The target is a Streptomyces protein containing a type IV Mrr restriction endonuclease domain.

Target sequence: MRARGGVIENPASSSKTMNALLRREGCTNVTVQGGHGDRGIDVSGLTSDGRRLVVQCKRFAPYLNITSPDMQKFVGAAKVLHSAEVALFVATCPFTSEALHIAAETGITVVHRGLLEQWSAGEPLEVLQ

Starting antibody Fv, numbered sequentially along each chain: VH: QVQLQESGPGLVKPSETLSLTCTVSGFSVKNYNLHWVRQAPGKGLEWLGVINMFRDTKYNTPFTSRLTISVDTSKNQFSLKLSSVTAADTAVYYCARQDDNVLLHWGQGTLVTVSS VL: EIVLTQSPDFQSVTPKEKVTITCRASQSVGSRLHWYQQKPDQSPKLLIKHASTLESGIPSRFSGSGSGTDFTLTINSLEAEDAATYYCQQNGGDSPTFGQGTKLEIK

This is the structural model for those sequences.
């Protein structure tokens, strides 16, 4: 990831980082979806205890926010299309309070910048345990 | 009830620092991305920069060496400082709050003239 | 930097007529293109967000369309109060940018 105020990261490099983190947590069948036609998710897999996992990664510029429409779209993809038991929304830009409320109400785990930094540094992500 | 109000000196001498404050009501500055935009007389809108909820800043490229945007949560204000000003910095300066990734709420603007 | 080029720079129009203003981006911005109206001595006012979503409280005679690089603001039946300068603005790149503006006057 680039420093504050940098350019948007290459989607493939973000998917590689997510793949590595998920495999470190013992996730299996980790599949990185291609750019187009991915049914609204970027990564799928299974947790170490066999729960269906999907991940959405958004690499918006730091001056943008994840909004309630962005989250609602992921809820539909995660819960309806993929029947995910664990659903992660990963972004380093801020989330609006409305987006966070939707995530809480629908069981989406928000992996915001602080949590992603801790997770990348070696802290386990509890929802995957 | 969301309101933003720019304040600061209307006249600044060349080479000095232009300093503006945006005082807000109806929301807390700590919870929003906050922008500065300016408009030279008779010209179009020019984006200057933003400070996000994490206090990350992004400045328009020509201003990166001269511009500072900051937040004072205790006063519910955010500020702009532009150093080493010239006549080219004469403009109406607007503060704005970002909603839904657009600039929805704007202050009324304040004219700053750079002149000897 | 993504440059937005508006057309026309200036247009004098008769009330009740349809007005079309275009905005072309130098690179794709997806749907991250927004339209503002600015009347003399006033702050900009958001009209259209996300290419085509009408902001609450804006008259339905305003509409927006397009995606990627080519965008259009339409005023379907011009009112006298619509005399203003119109700006497109993108936030799909590294930094937001504004178009140069389109000034509409009423004949």
């Amino acid at each position: 990831m680039r420093a504050r105020g940098g350019v948007i990261e290459n989607p493939a490099s973000s998917s590689k980082t997510m793949n590595a983190l998920l495999r470190r947590e013992g996730c299996t069948n980790v599949t990185v979806q291609g750019g187009h036609g991915d049914r609204g998710i970027d990564v799928s897999g299974l947790t170490s205890d066999g729960r269906r996992l999907v991940v959405q990664c958004k690499r918006f510029a730091p001056y943008l926010n994840i909004t309630s429409p962005d989250m609602q779209k992921f809820v539909g993809a995660a819960k309806v299309l993929h029947s995910a038991e664990v659903a992660l929304f990963v972004a380093t830009c801020p989330f609006t309070s409305e987006a966070l409320h939707i995530a809480a109400e629908t069981g989406i785990t928000v992996v915001h910048r602080g949590l992603l930094e801790q997770w990348s540094a070696g802290e386990p992500l509890e929802v995957l345990q | 009830q969301v309101q933003l109000q720019e304040s600061g000196p209307g006249l600044v001498k060349p080479s000095e620092t232009l300093s503006l404050t945006c005082t807000v009501s109806g929301f807390s500055v700590k919870n929003y991305n906050l922008h500065w935009v300016r408009q030279a007389p008779g010209k179009g809108l020019e984006w200057l920069g933003v400070i996000n909820m994490f206090r990350d800043t992004k400045y328009n490229t020509p201003f990166t060496s001269r511009l500072t945007i900051s937040v004072d949560t205790s006063k519910n204000q955010f500020s702009l400082k532009l150093s080493s000003v010239t006549a080219a910095d004469t403009a109406v300066y607007y503060c704005a709050r970002q909603d839904d990734n657009v600039l929805l709420h704007w202050g009324q603007g304040t004219l700053v003239t750079v002149s000897s | 930097e993504i440059v937005l080029t508006q057309s026309p720079d200036f247009q004098s129009v008769t009330p009740k007529e349809k007005v079309t203003i275009t905005c072309r981006a130098s690179q794709s911005v997806g749907s991250r293109l927004h339209w503002y109206q600015q009347k003399p001595d006033q702050s900009p006012k958001l009209l259209i967000k996300h290419a085509s979503t009408l902001e609450s409280g804006i008259p339905s005679r305003f509409s927006g369309s397009g995606s990627g690089t080519d965008f259009t603001l339409t005023i379907n039946s011009l009112e006298a109060e619509d005399a203003a300068t119109y700006y497109c603005q993108q936030n799909g790149g590294d930094s937001p940018t504004f178009g140069q503006g389109t000034k509409l006057e009423i004949k």

All structures and binding outcomes here are computed predictions, and none comes from an experiment.

What happens on changing VH asparagine 33 to histidine, VL glycine 92 to valine and VL proline 96 to alanine? VH Asn33 hydrogen-bonds to target Asn65 and the backbone of target Tyr63, a residue that VL Pro96 packs against and VL Gly92 grazes.

The variant scores below the starting design, which remains the reference. It has no reliable pose, so disruption around target Tyr63 is only a possibility.

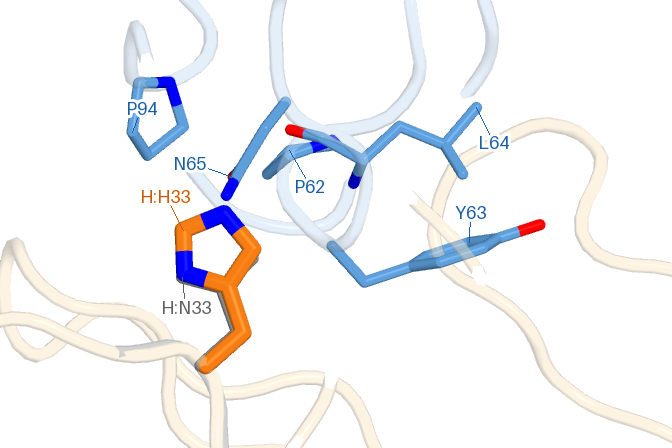
VH asparagine 33 to histidine is overlaid on the reference pose, with the old side chain gray, the new one orange and target residues, including Tyr63 and Asn65, blue. In every panel, a dashed line is a polar contact in that particular model; some don't hold up in repeat predictions, and the text doesn't count them.

What about VH methionine 53 to lysine with VH phenylalanine 54 to glutamate? Both original residues rest on target Pro94, and VH Phe54 also meets target Arg113.

Predicted binding is reduced. The new contacts are uncertain, but two charged side chains may cover the nonpolar proline poorly.

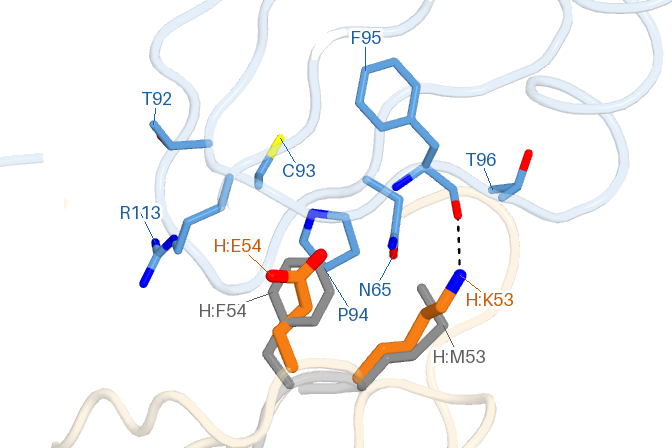
VH methionine 53 to lysine and phenylalanine 54 to glutamate appear with target Pro94 and Arg113.

How does changing VH leucine 34 to tryptophan and VH lysine 58 to isoleucine fare, when neither original residue steadily contacts the target?

The pair is predicted to stabilize the complex greatly, and this variant becomes the reference. VH Ile58 packs against target Pro62 and Tyr63, and VH Phe54 gains contact with target Cys93. A nonpolar side chain against two rings is a plausible reason, although VH Trp34, which makes no steady contact, could help indirectly.

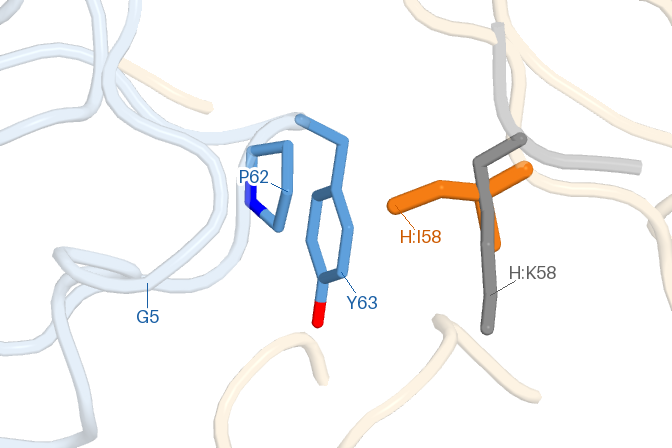
VH lysine 58 to isoleucine is shown with target Pro62 and Tyr63.

What follows from VL asparagine 91 to tryptophan, serine 95 to leucine and proline 96 to leucine? All three originals touch target Tyr63, VL Ser95 only lightly. VL Asn91 also bonds to it through its backbone and packs against target Leu64.

This variant scores far below the reference. It cannot be placed with confidence, perhaps because the larger side chains crowd target Tyr63.

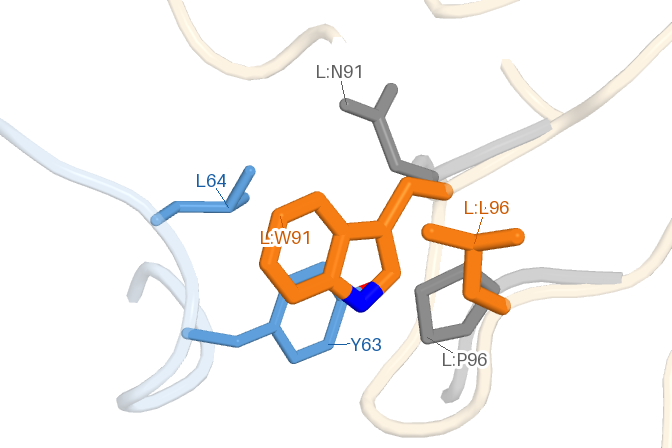
VL asparagine 91 to tryptophan and proline 96 to leucine are overlaid on the reference pose beside target Tyr63 and Leu64.

VH Asp56 forms a salt bridge with target Arg113, while VL Asp94 brushes target Tyr63. What comes of changing VH aspartate 56 to lysine and VL aspartate 94 to threonine?

The substitutions are expected to reduce affinity sharply. VH Lys56 lies against target Pro62, VH Phe54 loses target Cys93, and VL Thr94 still brushes target Tyr63. The likeliest cause is trading the salt bridge for a positive charge near arginine.

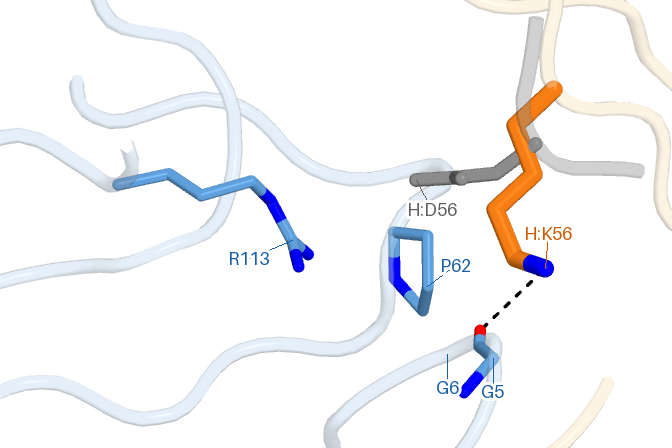
VH aspartate 56 to lysine is drawn with target Pro62 and Arg113.

What is the effect of VH phenylalanine 54 to valine with VH aspartate 100 to glycine? The phenylalanine covers target Cys93, Pro94 and Arg113, and the aspartate just reaches target Thr67.

Predicted binding is improved, and both substitutions carry forward. VH Val54 keeps only a faint contact with target Arg113, but the VH Gly100 backbone hydrogen-bonds to target Asn65. Glycine's flexibility may allow that bond and outweigh the lost packing.

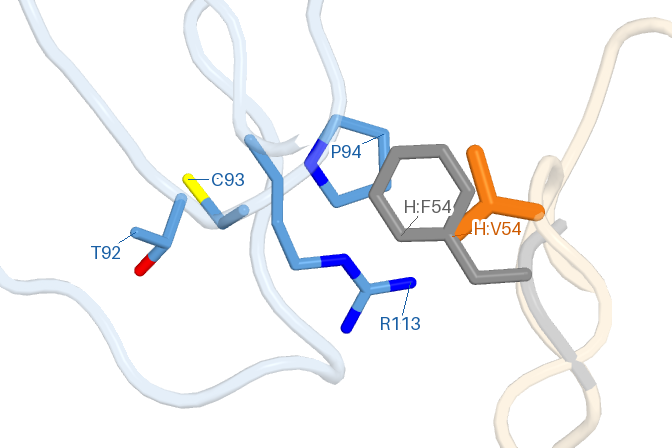
VH phenylalanine 54 to valine appears with target Cys93, Pro94 and Arg113.

VH Asn101 packs against target Leu64 and bonds to the backbone of target Asn65, while VL Pro96 rests on target Tyr63. How do VH asparagine 101 to threonine and VL proline 96 to aspartate fare?

The variant is far inferior by the score, and no dependable pose emerges. Threonine may miss the backbone bond, and aspartate probably suits an aromatic neighbor less than proline does.

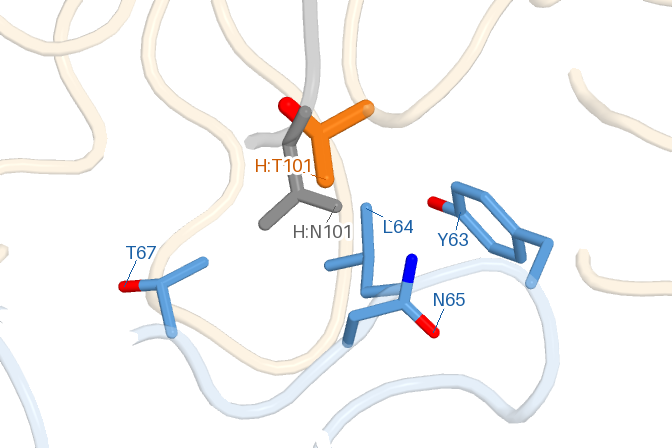
VH asparagine 101 to threonine is shown with target Leu64 and Asn65.

What about VH methionine 53 to isoleucine with VH asparagine 101 to serine? The methionine contacts target Pro94, and the asparagine holds target Leu64 and Asn65.

These are predicted to destabilize the complex greatly. The geometry is unresolved, but serine may be too short for the bond, and branched isoleucine may fit less easily than methionine.

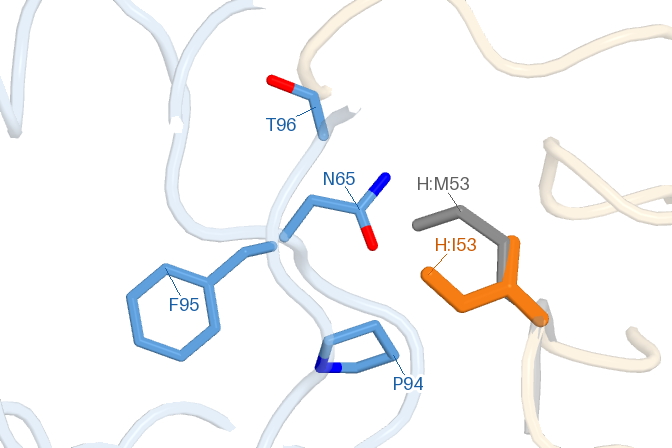
VH methionine 53 to isoleucine is overlaid on the reference pose near target Pro94.

VH Asp56 pairs with target Arg113, and the VL Gly93 backbone bonds to target Tyr63. What happens with VH aspartate 56 to valine and VL glycine 93 to isoleucine?

Predicted binding is much reduced, with no trustworthy placement. Valine cannot form the salt bridge, and isoleucine may distort a backbone shape that glycine allows.

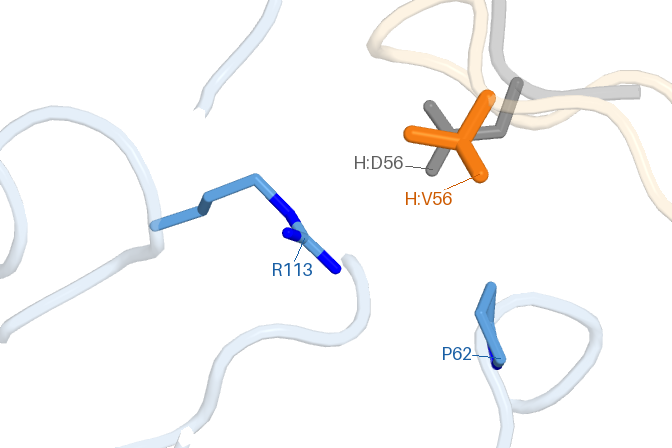
VH aspartate 56 to valine is drawn with target Pro62 and Arg113.

What results from VH valine 54 to tyrosine, VL glutamate 55 to glutamine and VL aspartate 94 to glutamate? VH Val54 grazes target Arg113, VL Asp94 grazes target Tyr63, and VL Glu55 has no steady contact.

The variant scores above the reference and replaces it. VH Tyr54 packs against target Cys93, Pro94 and Arg113, the longer VL Glu94 reaches target Gly5, and VL Gln55 makes no lasting contact. Restored aromatic packing probably helps, though no substitution is tested alone.

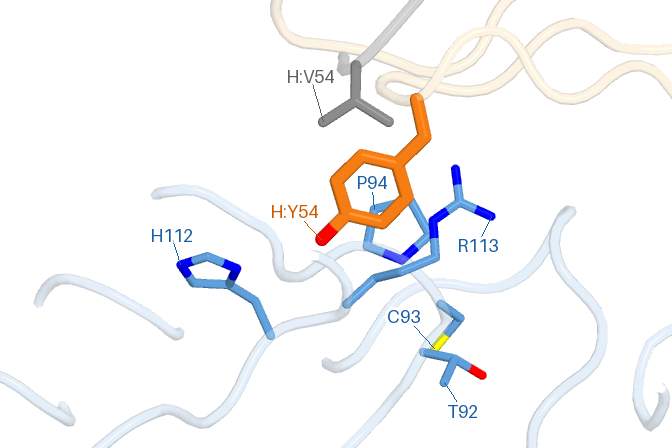
VH valine 54 to tyrosine appears with target Cys93, Pro94 and Arg113.

How do VH asparagine 33 to glutamine, VH asparagine 101 to valine and VL glutamate 94 to aspartate compare? The asparagines bond to the target's Tyr63 to Asn65 stretch, and the glutamate touches target Gly5.

Together they are expected to reduce affinity greatly. No clear pose results, but the hydrogen bonds may depend on asparagine's exact reach, which glutamine exceeds, and on its amide, which valine lacks.

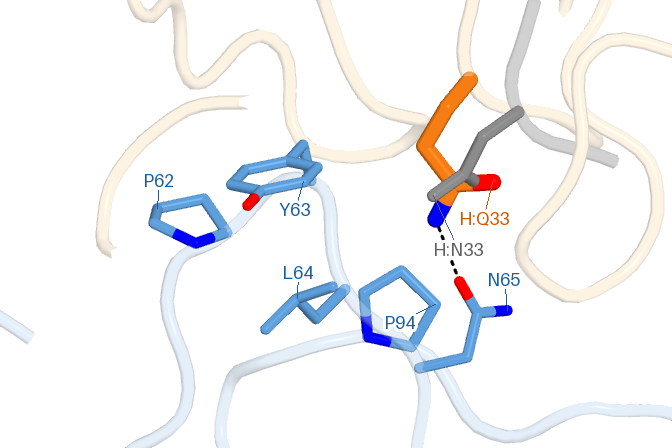
VH asparagine 33 to glutamine is shown with target Tyr63 and Asn65.

What about VH asparagine 33 to serine, VL arginine 32 to leucine and VL serine 95 to tyrosine? VH Asn33 bonds to target Tyr63 and Asn65, VL Arg32 skims target Phe60 and Leu64, and VL Ser95 skims target Tyr63.

This combination scores far below the reference. VH Ser33 and VL Tyr95 only brush target Tyr63, and VL Leu32 has no steady contact. Losing both hydrogen bonds at VH position 33 is the likeliest cost.

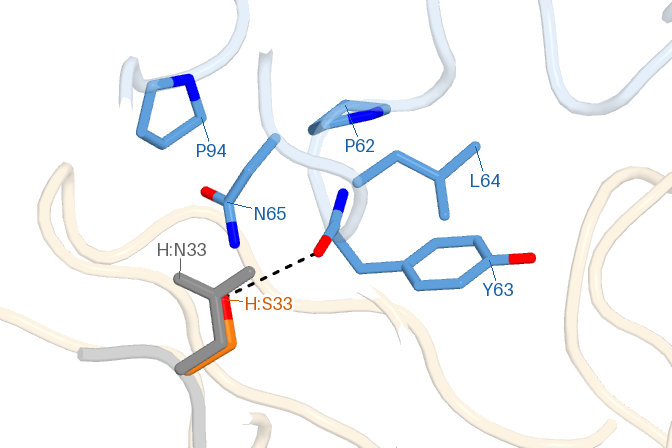
VH asparagine 33 to serine is drawn with target Tyr63 and Asn65.

VH Val50 packs against target Tyr63, VL Gly92 grazes it, and VH Gly100 bonds to target Asn65. What follows from VH valine 50 to glutamate, VH glycine 100 to threonine and VL glycine 92 to tryptophan?

The complex is predicted to be strongly destabilized, and its arrangement is uncertain. A buried charge beside the tyrosine, or bulk replacing either glycine, could be responsible.

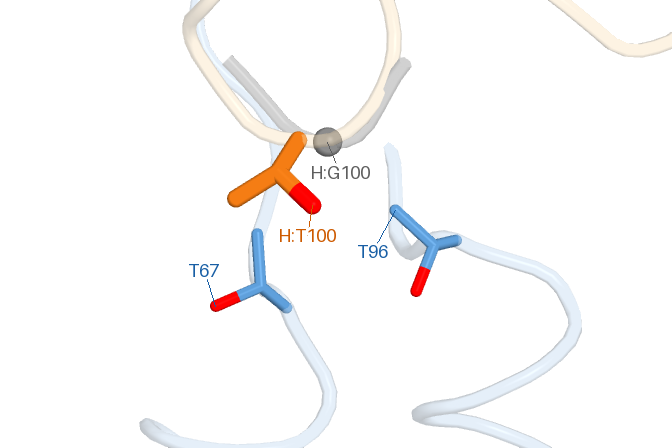
VH glycine 100 to threonine is overlaid on the reference pose near target Thr67 and Thr96.

What happens with VL glycine 92 to serine and VL proline 96 to asparagine? The glycine lightly touches target Tyr63, and the proline packs against it.

The variant is inferior by the score. Both new residues make only glancing contact with target Tyr63, suggesting that the proline ring's packing is missed.

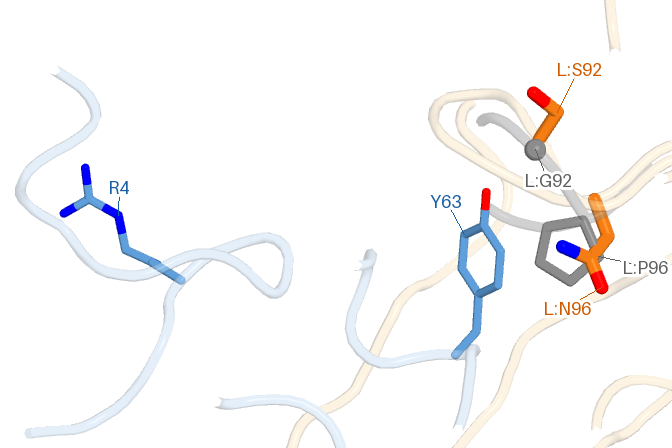
VL proline 96 to asparagine and glycine 92 to serine appear with target Arg4 and Tyr63.

How does VH aspartate 56 to lysine fare alongside VH asparagine 101 to aspartate? VH Asp56 pairs with target Arg113, and VH Asn101 engages target Leu64 and the Asn65 backbone.

Predicted binding is greatly reduced, without a credible pose. Lysine may repel the arginine, and aspartate keeps asparagine's shape but loses its side-chain hydrogen-bond donor.

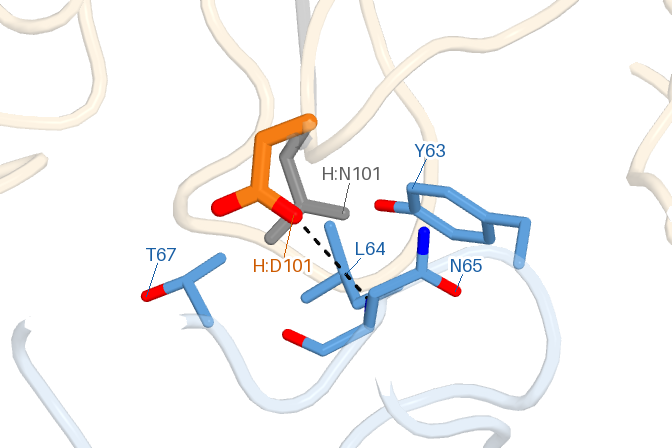
VH asparagine 101 to aspartate is shown with target Leu64 and Asn65.

What comes of VH valine 50 to leucine with VH asparagine 101 to histidine? The valine sits against target Tyr63, and the asparagine contacts target Leu64 and Asn65.

The variant scores far below the reference. Its contacts cannot be assigned reliably, but both replacements are larger and may crowd this target loop.

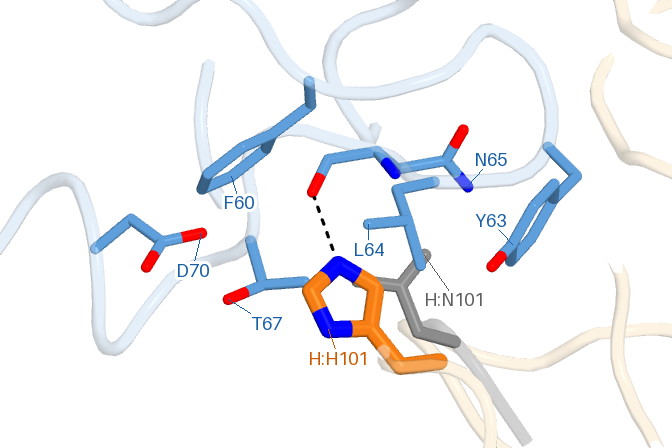
VH asparagine 101 to histidine is drawn with target Tyr63, Leu64 and Asn65.

The best design carries VH Trp34, Tyr54, Ile58 and Gly100 with VL Gln55 and Glu94. It scores far above the start, and its interface is predicted with confidence.

Final sequence: VH: QVQLQESGPGLVKPSETLSLTCTVSGFSVKNYNWHWVRQAPGKGLEWLGVINMYRDTIYNTPFTSRLTISVDTSKNQFSLKLSSVTAADTAVYYCARQDGNVLLHWGQGTLVTVSS VL: EIVLTQSPDFQSVTPKEKVTITCRASQSVGSRLHWYQQKPDQSPKLLIKHASTLQSGIPSRFSGSGSGTDFTLTINSLEAEDAATYYCQQNGGESPTFGQGTKLEIK

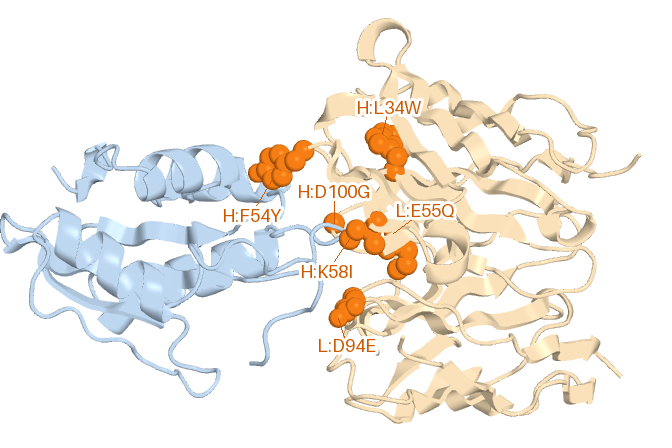
The final complex has the target in pale blue and the binder in pale orange, with side chains that differ from the start as orange spheres.

The predictions favor a binder that closely surrounds the target loop from Pro62 to Asn65, especially Tyr63. Compact nonpolar side chains at VH Val50, VH Ile58 and VL Pro96 pack against that tyrosine. The amides of VH Asn33, Asn52, Gln98 and Asn101 bond to the loop's backbone, while VH Gly100, VL Asn91 and VL Gly93 bond through their own backbones. Nearby, the best design places VH Met53 and an aromatic VH Tyr54 against target Pro94, and an acidic VH Asp56 opposite target Arg113.

The predictions disfavor removing that acid, replacing VH Asn33, VH Asn101 or VL Pro96, charging the nonpolar contacts, and adding bulk at VL positions 91 to 93. Because every variant combines substitutions, each of these preferences remains an inference.